Substitutions in a nanobody against a Shewanella regulatory protein

The surface covered by the nanobody was a largely helical patch with adjoining loop residues, where small alanine and glycine residues lay among long, positively charged arginines. It belonged to an adhesin biosynthesis transcription regulatory family protein from Shewanella. All structures and outcomes described here were computed, and none was verified by measurement.

The target sequence, possibly a single domain of that protein, was: MNYLLPGSEPAERMNLIIDGTNMTSKAQIGALLEHYVNGLPAARACARYGIELSNFERAQTRLEAEAERIERIKEIDWARFGYQSQKTAPTYQLSDNNAGESA

The starting nanobody was: QWQLVESGGGLVQAGGSLRLSCTASGFTLSIYGNGWYRQTAGNEREWVAFILDDGETNYADSVKGRFTISRDNAKNTVYLQMNSLKPEDTAVYYCATLDLNTYSDDKYWGQGTPVTVSS

Folding the sequences together gives this model.
């Protein structure tokens, strides 16, 4: 499952997620930021920072695992504190049985 | 037919300089990423320098400050200026071209040009 969207992630969000991975390589971090924040294709990001695509792919896997961990925490918090139906979640008014997933 | 031809290799004393050239035929270099790699016997090819289609450059740490990659689009040629050469720079140098708009890092390779740096 992909929790991160290439070209669509704010830099601040990416930096927070990267911090949770304990990743320290400036080249890996730079390539990940170009890919997820600026939308560069993986080949271009890797070429720019001088890293092999296989190393980039391993870094992506680490990053997606941290993003997943954060999303699971958010899901628990939303269940605890009530879900706001203002996002694109399912509407509720016609006896929808997806309790806790639709409002 | 795509072809990359390297030239400019040879024997040079430590502290000396060489300029490598890589000329493309059958395609336009400047719409791709272009790079230099080097290889010693029994080892995998090592990345040295890269120039992107927009002219941005990057270098391996072992060559920063000594090597400069450049491209002449009119001549369809990529250069590697190698200064302050050391015996550990001895290798066969390869030119490579990479499509920057993909998720693959498959490279198109030249034939290589040998460089020997004597102490």
């Amino acid at each position: 499952m992909n929790y991160l969207l290439p070209g669509s992630e704010p830099a601040e969000r990416m930096n927070l997620i990267i911090d949770g991975t304990n990743m320290t390589s400036k080249a890996q971090i730079g390539a990940l930021l170009e890919h997820y924040v600026n939308g560069l294709p993986a080949a271009r990001a890797c070429a720019r920072y001088g890293i092999e695509l296989s190393n980039f792919e391993r870094a992506q896997t680490r990053l997606e695992a941290e993003a997943e961990r954060i999303e699971r925490i958010k899901e628990i918090d939303w269940a605890r504190f009530g879900y706001q139906s203002q996002k694109t979640a399912p509407t509720y008014q016609l006896s929808d049985n997806n309790a806790g997933e639709s409002a | 037919q795509w072809q990359l031809v390297e030239s400019g290799g040879g024997l040079v004393q430590a502290g000396g300089s060489l300029r490598l050239s890589c000329t493309a035929s059958g395609f336009t270099l400047s719409i791709y990423g272009n790079g230099w790699y080097r290889q010693t016997a029994g080892n995998e090819r090592e990345w040295v320098a890269f120039i992107l289609d927009d002219g941005e450059t990057n270098y391996a740490d072992s060559v920063k400050g000594r090597f400069t990659i450049s491209r002449d689009n009119a001549k369809n040629t990529v250069y590697l200026q190698m200064n302050s050469l050391k015996p550990e720079d001895t290798a066969v140098y390869y030119c490579a071209t990479l499509d920057l708009n993909t998720y693959s890092d498959d490279k198109y390779w030249g034939q290589g040009t040998p460089v020997t740096v004597s102490s």

Residues were numbered sequentially along each chain, without an antibody numbering scheme. The binder's second complementarity-determining region (CDR2) faced target Arg44, Ala47 and Arg48, while CDR3 ran along target Ala42 to Arg44 and reached His35 and Leu53. Each variant was made from, and compared with, the best design so far, called the template. All substitutions were in the binder.

The first variant, p.Asp53Gln, replaced a CDR2 aspartate that formed a salt bridge with target Arg44. Basically, the substitution pushed predicted binding downward, and Asp53 was kept. The variant could not be placed reliably on the target. Glutamine can form hydrogen bonds but is neutral, so loss of the charge pair was a likely cause.

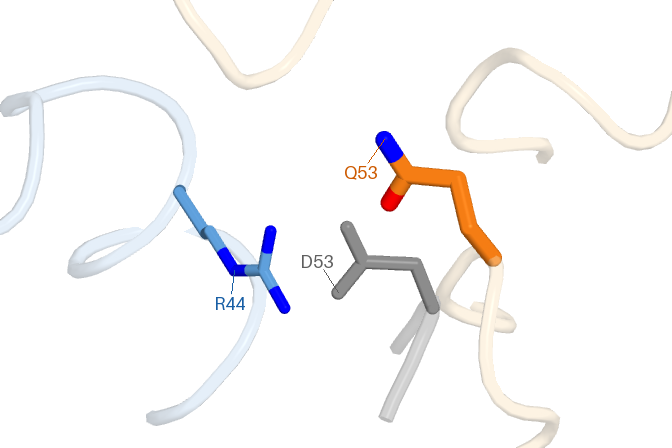
The p.Asp53Gln site beside target Arg44, with the old side chain in gray, the new one in orange and the target in blue. Here and below, any dashes link polar atoms that lie close in one sampled model; the discussion ignores those that don't recur across predictions.

In CDR3, p.Leu98Glu + p.Tyr103Asp + p.Ser104Thr replaced a leucine that grazed target Ala43 and Ala47, a tyrosine resting against His35 and Ala42, and a serine that brushed Ala43 and Leu53. The combination seemed to enhance predicted affinity and became the template. Asp103 lay against target Ala42 and hydrogen-bonded to its backbone, while Glu98 and Thr104 made only light contact. Elsewhere, binder Asp54 lost its salt bridge to Arg48, and binder Asp105 lost both a hydrogen bond to the Leu53 backbone and an unfavorable approach to Glu52. The new hydrogen bond may have helped, but no single substitution could be credited.

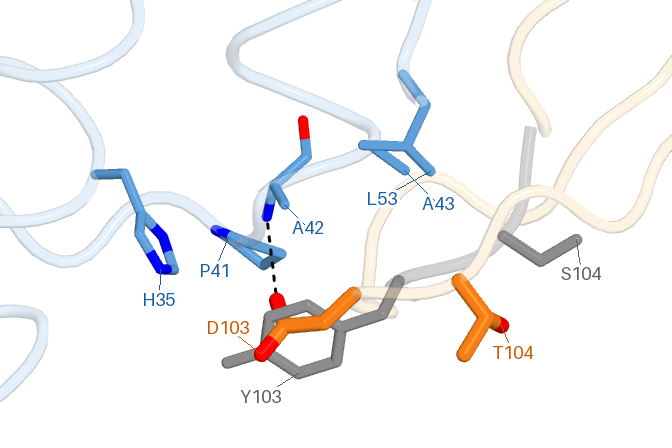
The p.Tyr103Asp and p.Ser104Thr sites with target His35, Pro41, Ala42, Ala43 and Leu53.

The variant p.Glu56Ser + p.Leu100Trp + p.Thr102Trp altered both loops. Glu56 had paired with target Arg48, Leu100 had leaned on Arg44, and Thr102 had shared a backbone hydrogen bond with Ala43. In this variant, the binder's modelled hold on the target was far weaker, and the template stood. No dependable complex emerged. The lost salt bridge, crowding by the tryptophans, or both could have been responsible.

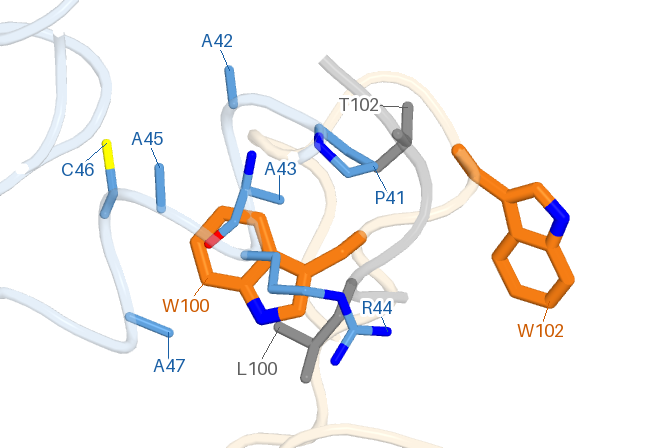
The p.Leu100Trp and p.Thr102Trp substitutions laid onto the template's pose, beside target Pro41 through Ala47.

Next, p.Leu52Ile + p.Asn101Asp + p.Thr102Ser changed the CDR2 leucine lying against target Ala47 and Arg48, the asparagine hydrogen-bonded to Arg44, and the backbone partner of Ala43. Placed in the template, the set seemed highly unfavorable to predicted binding and was dropped. Its binding geometry was uncertain. Isoleucine branches closer to the backbone than leucine and may have fitted poorly, but its effect could not be separated from the others.

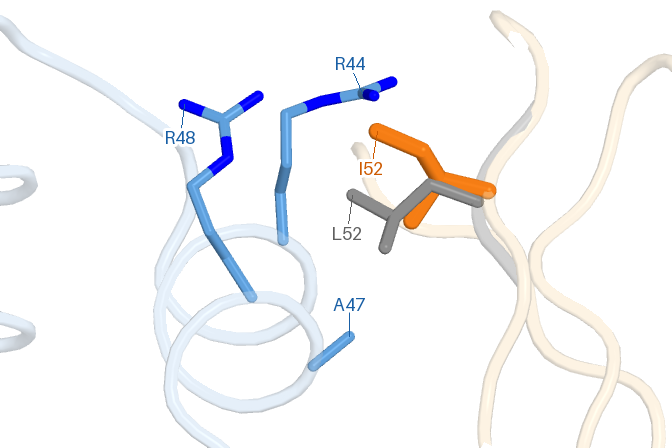
The p.Leu52Ile substitution laid onto the template's pose, with target Arg44, Ala47 and Arg48.

The substitution p.Asp99Tyr replaced a CDR3 residue that only skimmed target Ala43. It appeared severely detrimental to computed binding and was discarded. The model found no convincing placement, and so slight an original contact did not explain the loss. Asp99 may have supported the shape of the loop.

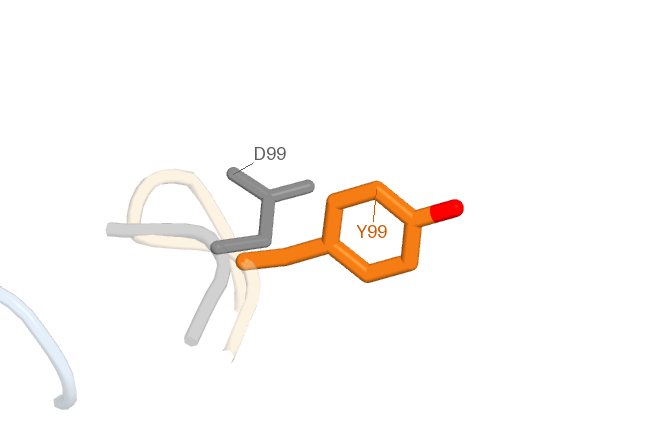
The p.Asp99Tyr site, with no target residue close enough to be drawn.

In p.Asp54Asn + p.Glu98Ile + p.Thr102Ser, the two acidic residues had been in marginal contact with target Arg48 and Ala43, respectively, and Thr102 had bonded to the Ala43 backbone. What the set produced was much weaker predicted binding, and it was not retained. Its contacts could not be assigned. Both variants containing Ser102 had now fared badly, which cast suspicion on removing the threonine methyl group without isolating that change.

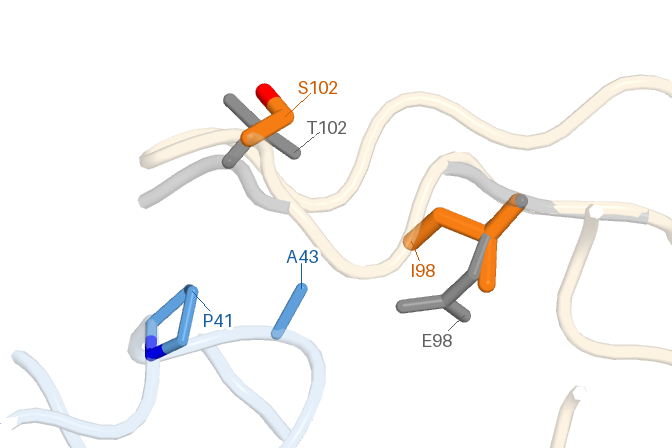
The p.Glu98Ile and p.Thr102Ser substitutions laid onto the template's pose, with target Pro41 and Ala43.

In CDR1, p.Ile31Leu exchanged a residue with no lasting target contact. Predicted binding basically did not move, so Ile31 stayed. Leu31 likewise failed to engage the target, which probably explained the tolerance. Binder Thr102 gained a backbone hydrogen bond with target Ala42, while binder Glu56 lost its packing against Arg48.

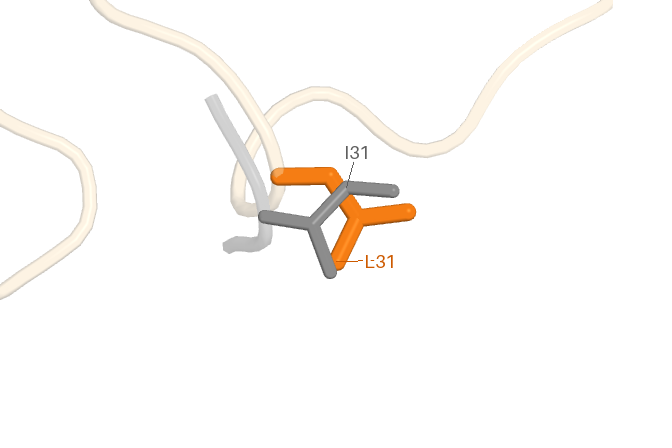
The p.Ile31Leu site, with no target residue near enough to appear.

The substitution p.Leu52Asp put a charge in place of the leucine that rested on target Ala47 and Arg48. It seemed to diminish predicted affinity sharply and was set aside. No trustworthy arrangement was obtained. Although an aspartate can pair with arginine, this position probably needed nonpolar bulk against the alanine and the hydrocarbon stem of the arginine.

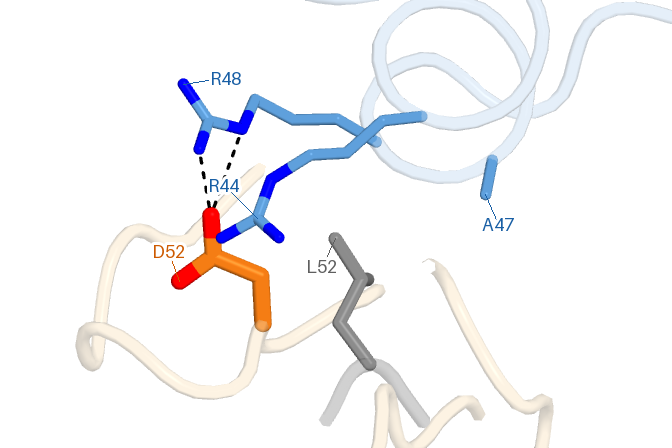
The p.Leu52Asp site with target Arg44, Ala47 and Arg48.

With p.Leu100Asp, the same exchange was made at the CDR3 leucine lying along target Arg44. The binder's computed hold was far weaker, and Leu100 remained. The variant had no well-defined position on the target. Here too, a nearby positive charge apparently could not repay the loss of nonpolar contact and the cost of stripping water from a carboxylate.

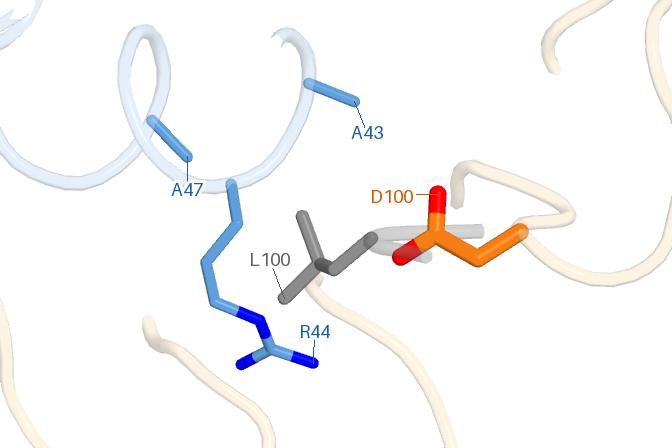
The p.Leu100Asp substitution laid onto the template's pose, with target Ala43, Arg44 and Ala47.

At the neighboring position, p.Asn101Leu replaced the amide that hydrogen-bonded to target Arg44. In the template, this change seemed very unfavorable to modelled binding and was not adopted. The new contacts were uncertain, but leucine resembles asparagine in size and lacks its polar atoms, which pointed to the missing hydrogen bond.

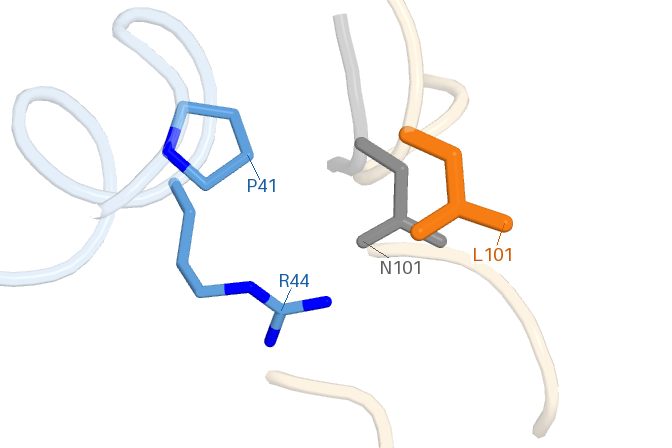
The p.Asn101Leu substitution laid onto the template's pose, with target Pro41 and Arg44.

In CDR2, p.Asn58Tyr changed a residue hydrogen-bonded to the backbone of target Arg48. It appeared strongly detrimental to predicted binding, and the template was kept. The model settled on no reliable complex, perhaps because the aromatic ring was too large to sit so near the target's main chain.

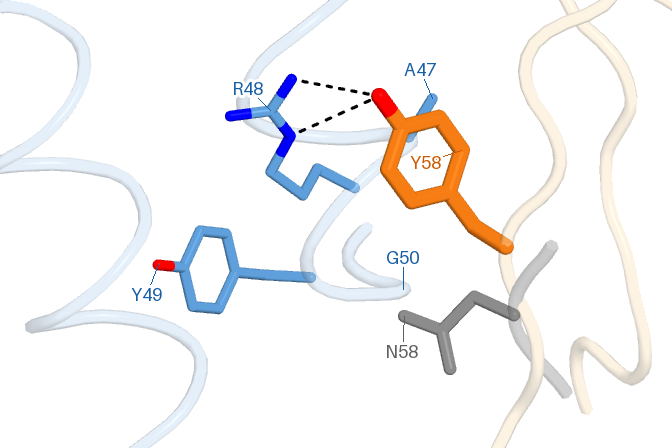
The p.Asn58Tyr site with target Ala47, Arg48, Tyr49 and Gly50.

The variant p.Asn58Pro replaced the same partner of the Arg48 backbone. What it produced was essentially unaltered predicted binding, so Asn58 stayed. Pro58 nestled against target Arg48, binder Thr102 gained a backbone bond with Ala42, and binder Leu52 lost its packing against Ala47. The hydrogen bond at position 58 thus seemed replaceable by a compact contact, supporting size as the difficulty with tyrosine.

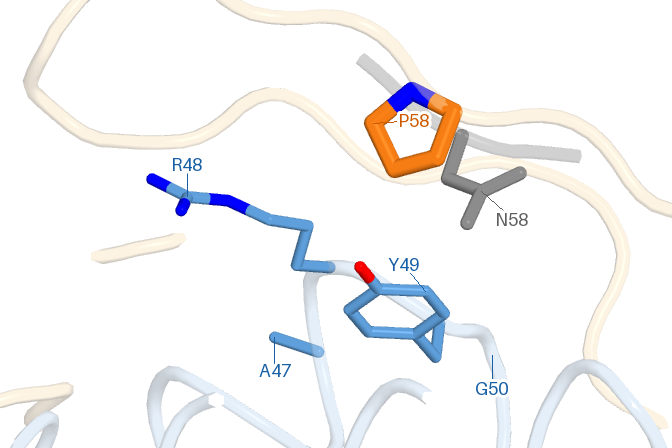
The p.Asn58Pro site with target Ala47 through Gly50.

The substitution p.Glu98Leu restored the starting residue where glutamate had lightly touched target Ala43. Basically, it pushed predicted binding upward, and the variant became the template. Leu98 touched Ala43 just as lightly, so contacts did not explain the gain, although a nonpolar residue may have suited the surroundings better. The earlier improvement therefore seemed to belong to Asp103, Thr104 or both.

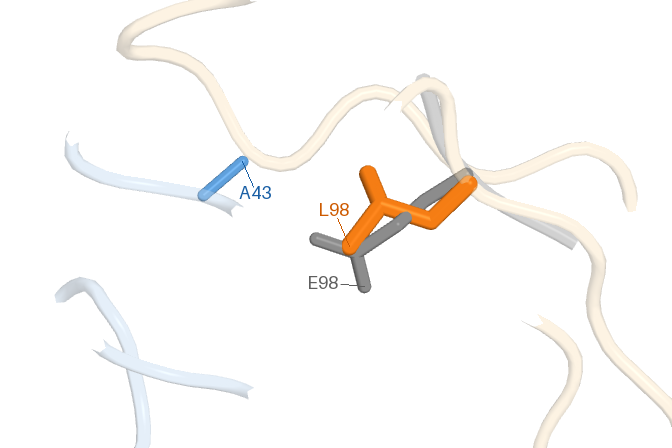
The p.Glu98Leu site beside target Ala43.

Next, p.Leu52Gly removed the side chain that met target Ala47 and Arg48. It seemed to diminish computed affinity greatly and was not carried forward. Gly52 made no persistent contact, and the binder shifted. Its Trp47 and Phe50 gained contacts with target Tyr49 and Arg48, respectively, and its Asp105 bonded to the Leu53 backbone, but Asn101, Thr102 and Asp103 lost their hydrogen bonds to target Arg44, Ala43 and Ala42. Leu52 probably helped to seat the whole interface, including CDR3.

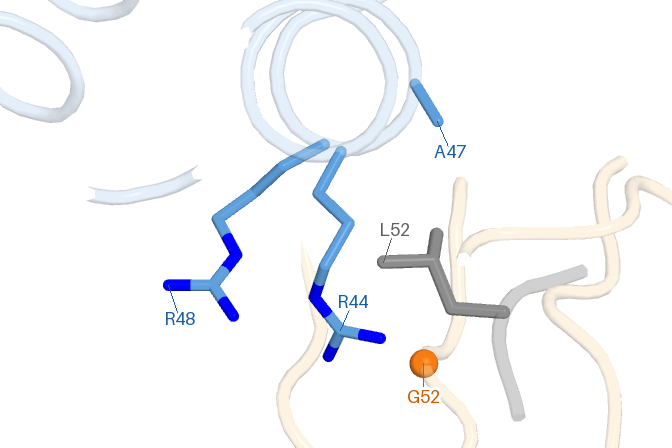
The p.Leu52Gly site with target Arg44, Ala47 and Arg48.

In p.Asp103Met, a flexible nonpolar chain replaced the aspartate that touched target Ala42 and bonded to its backbone. The binder's predicted hold was much weaker, and Asp103 was retained. No secure placement was found. Methionine presumably offered neither the hydrogen bond of aspartate nor the flat packing surface of the original tyrosine.

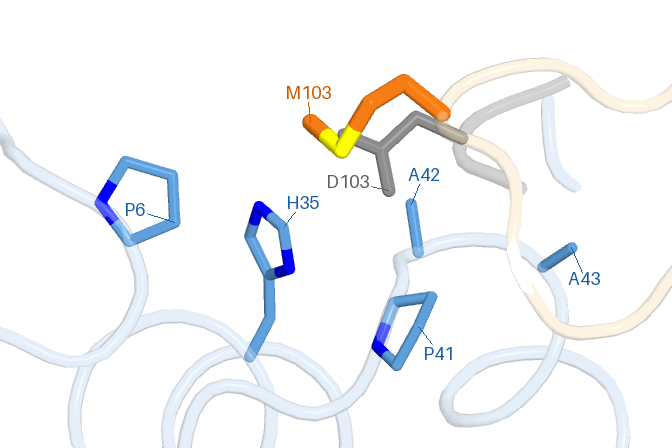
The p.Asp103Met site with target Pro6, His35, Pro41, Ala42 and Ala43.

The substitution p.Asp103Thr put a small polar residue at the same contact with target Ala42. Placed in the template, it seemed highly unfavorable to predicted binding and was dropped. The structure was again uncertain. Polarity alone was apparently insufficient, perhaps because the branched threonine lacked the reach or charge of aspartate.

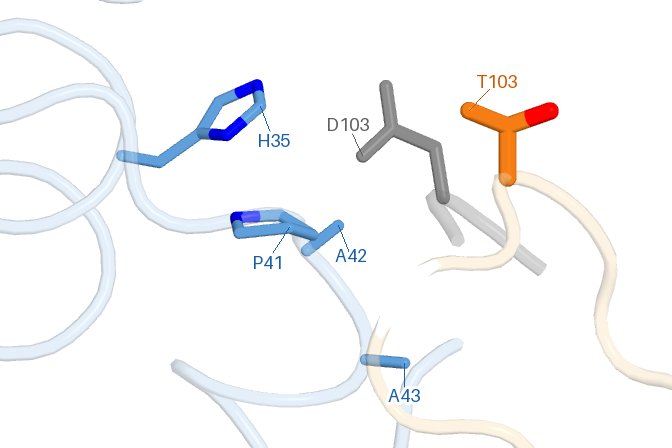
The p.Asp103Thr substitution laid onto the template's pose, with target His35, Pro41, Ala42 and Ala43.

In CDR2, p.Phe50Trp enlarged the aromatic residue resting on target Ala47. It appeared beneficial to modelled binding and entered the template. Trp50 kept that contact, binder Leu98 now pressed against Ala43, and framework Tyr37 both touched and hydrogen-bonded to target Glu52. The larger ring may have adjusted the fit so that its neighbors engaged more closely.

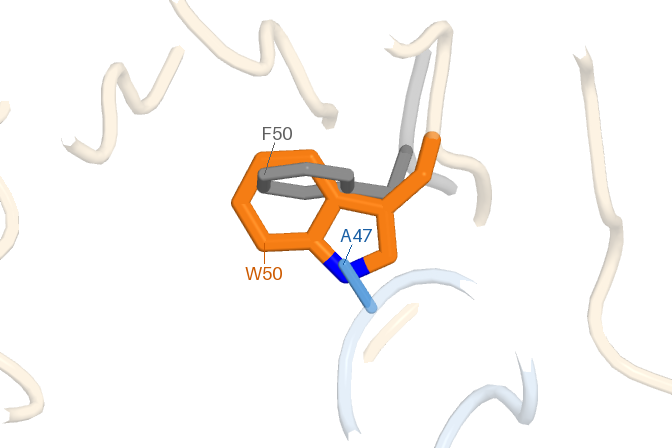
The p.Phe50Trp site beside target Ala47.

The substitution p.Asp53Glu lengthened the acid paired with target Arg44. What it produced was weaker predicted binding, so Asp53 remained. The salt bridge survived, and binder Leu100 gained contacts with target Ala43 and Ala47, but Leu98 and Leu52 lost their packing against those alanines. Taken with the glutamine variant, this suggested that side-chain length mattered here and that charge alone was not enough.

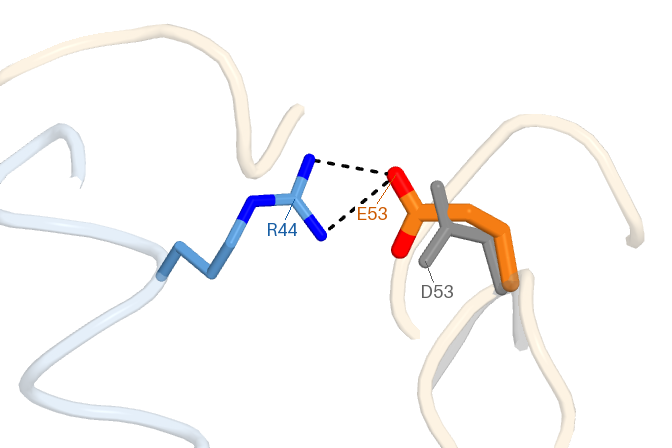
The p.Asp53Glu site beside target Arg44.

The best design overall carried p.Phe50Trp + p.Tyr103Asp + p.Ser104Thr. It ranked far above the start in predicted binding, and its interface was modelled with moderate confidence.

Its sequence was: QWQLVESGGGLVQAGGSLRLSCTASGFTLSIYGNGWYRQTAGNEREWVAWILDDGETNYADSVKGRFTISRDNAKNTVYLQMNSLKPEDTAVYYCATLDLNTDTDDKYWGQGTPVTVSS

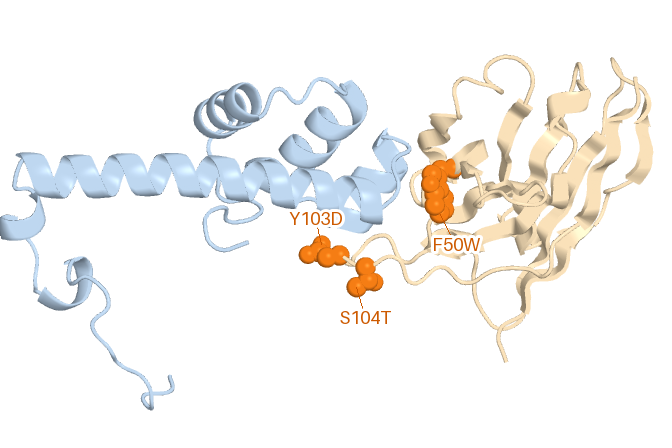
The whole final complex, with the target in pale blue, the binder in pale orange and the side chains that differ from the start as orange spheres.

The predictions favored a binder that met target Ala43, Ala47 and the arginine stems with nonpolar side chains: tryptophan at position 50 and leucines at 52, 98 and 100. Around these, they favored short polar residues, with Asp53 and Asn101 engaging target Arg44 and Asp103 bonding to the Ala42 backbone. The main chain of binder Leu100 and Thr102 paired with that of target Ala42 to Arg44. Binder Glu56 met Arg48, Trp47 met Gly50, and Tyr37 and Lys107 met Glu52, although none of these four was tested alone.

Position 31 tolerated leucine and position 58 tolerated proline. The predictions disfavored tyrosine at 58 or 99, longer side chains at 53, leucine at 101, methionine or threonine at 103, and removal of the side chain at 52. They also consistently disfavored trading an interface leucine for an acid, even beside an arginine.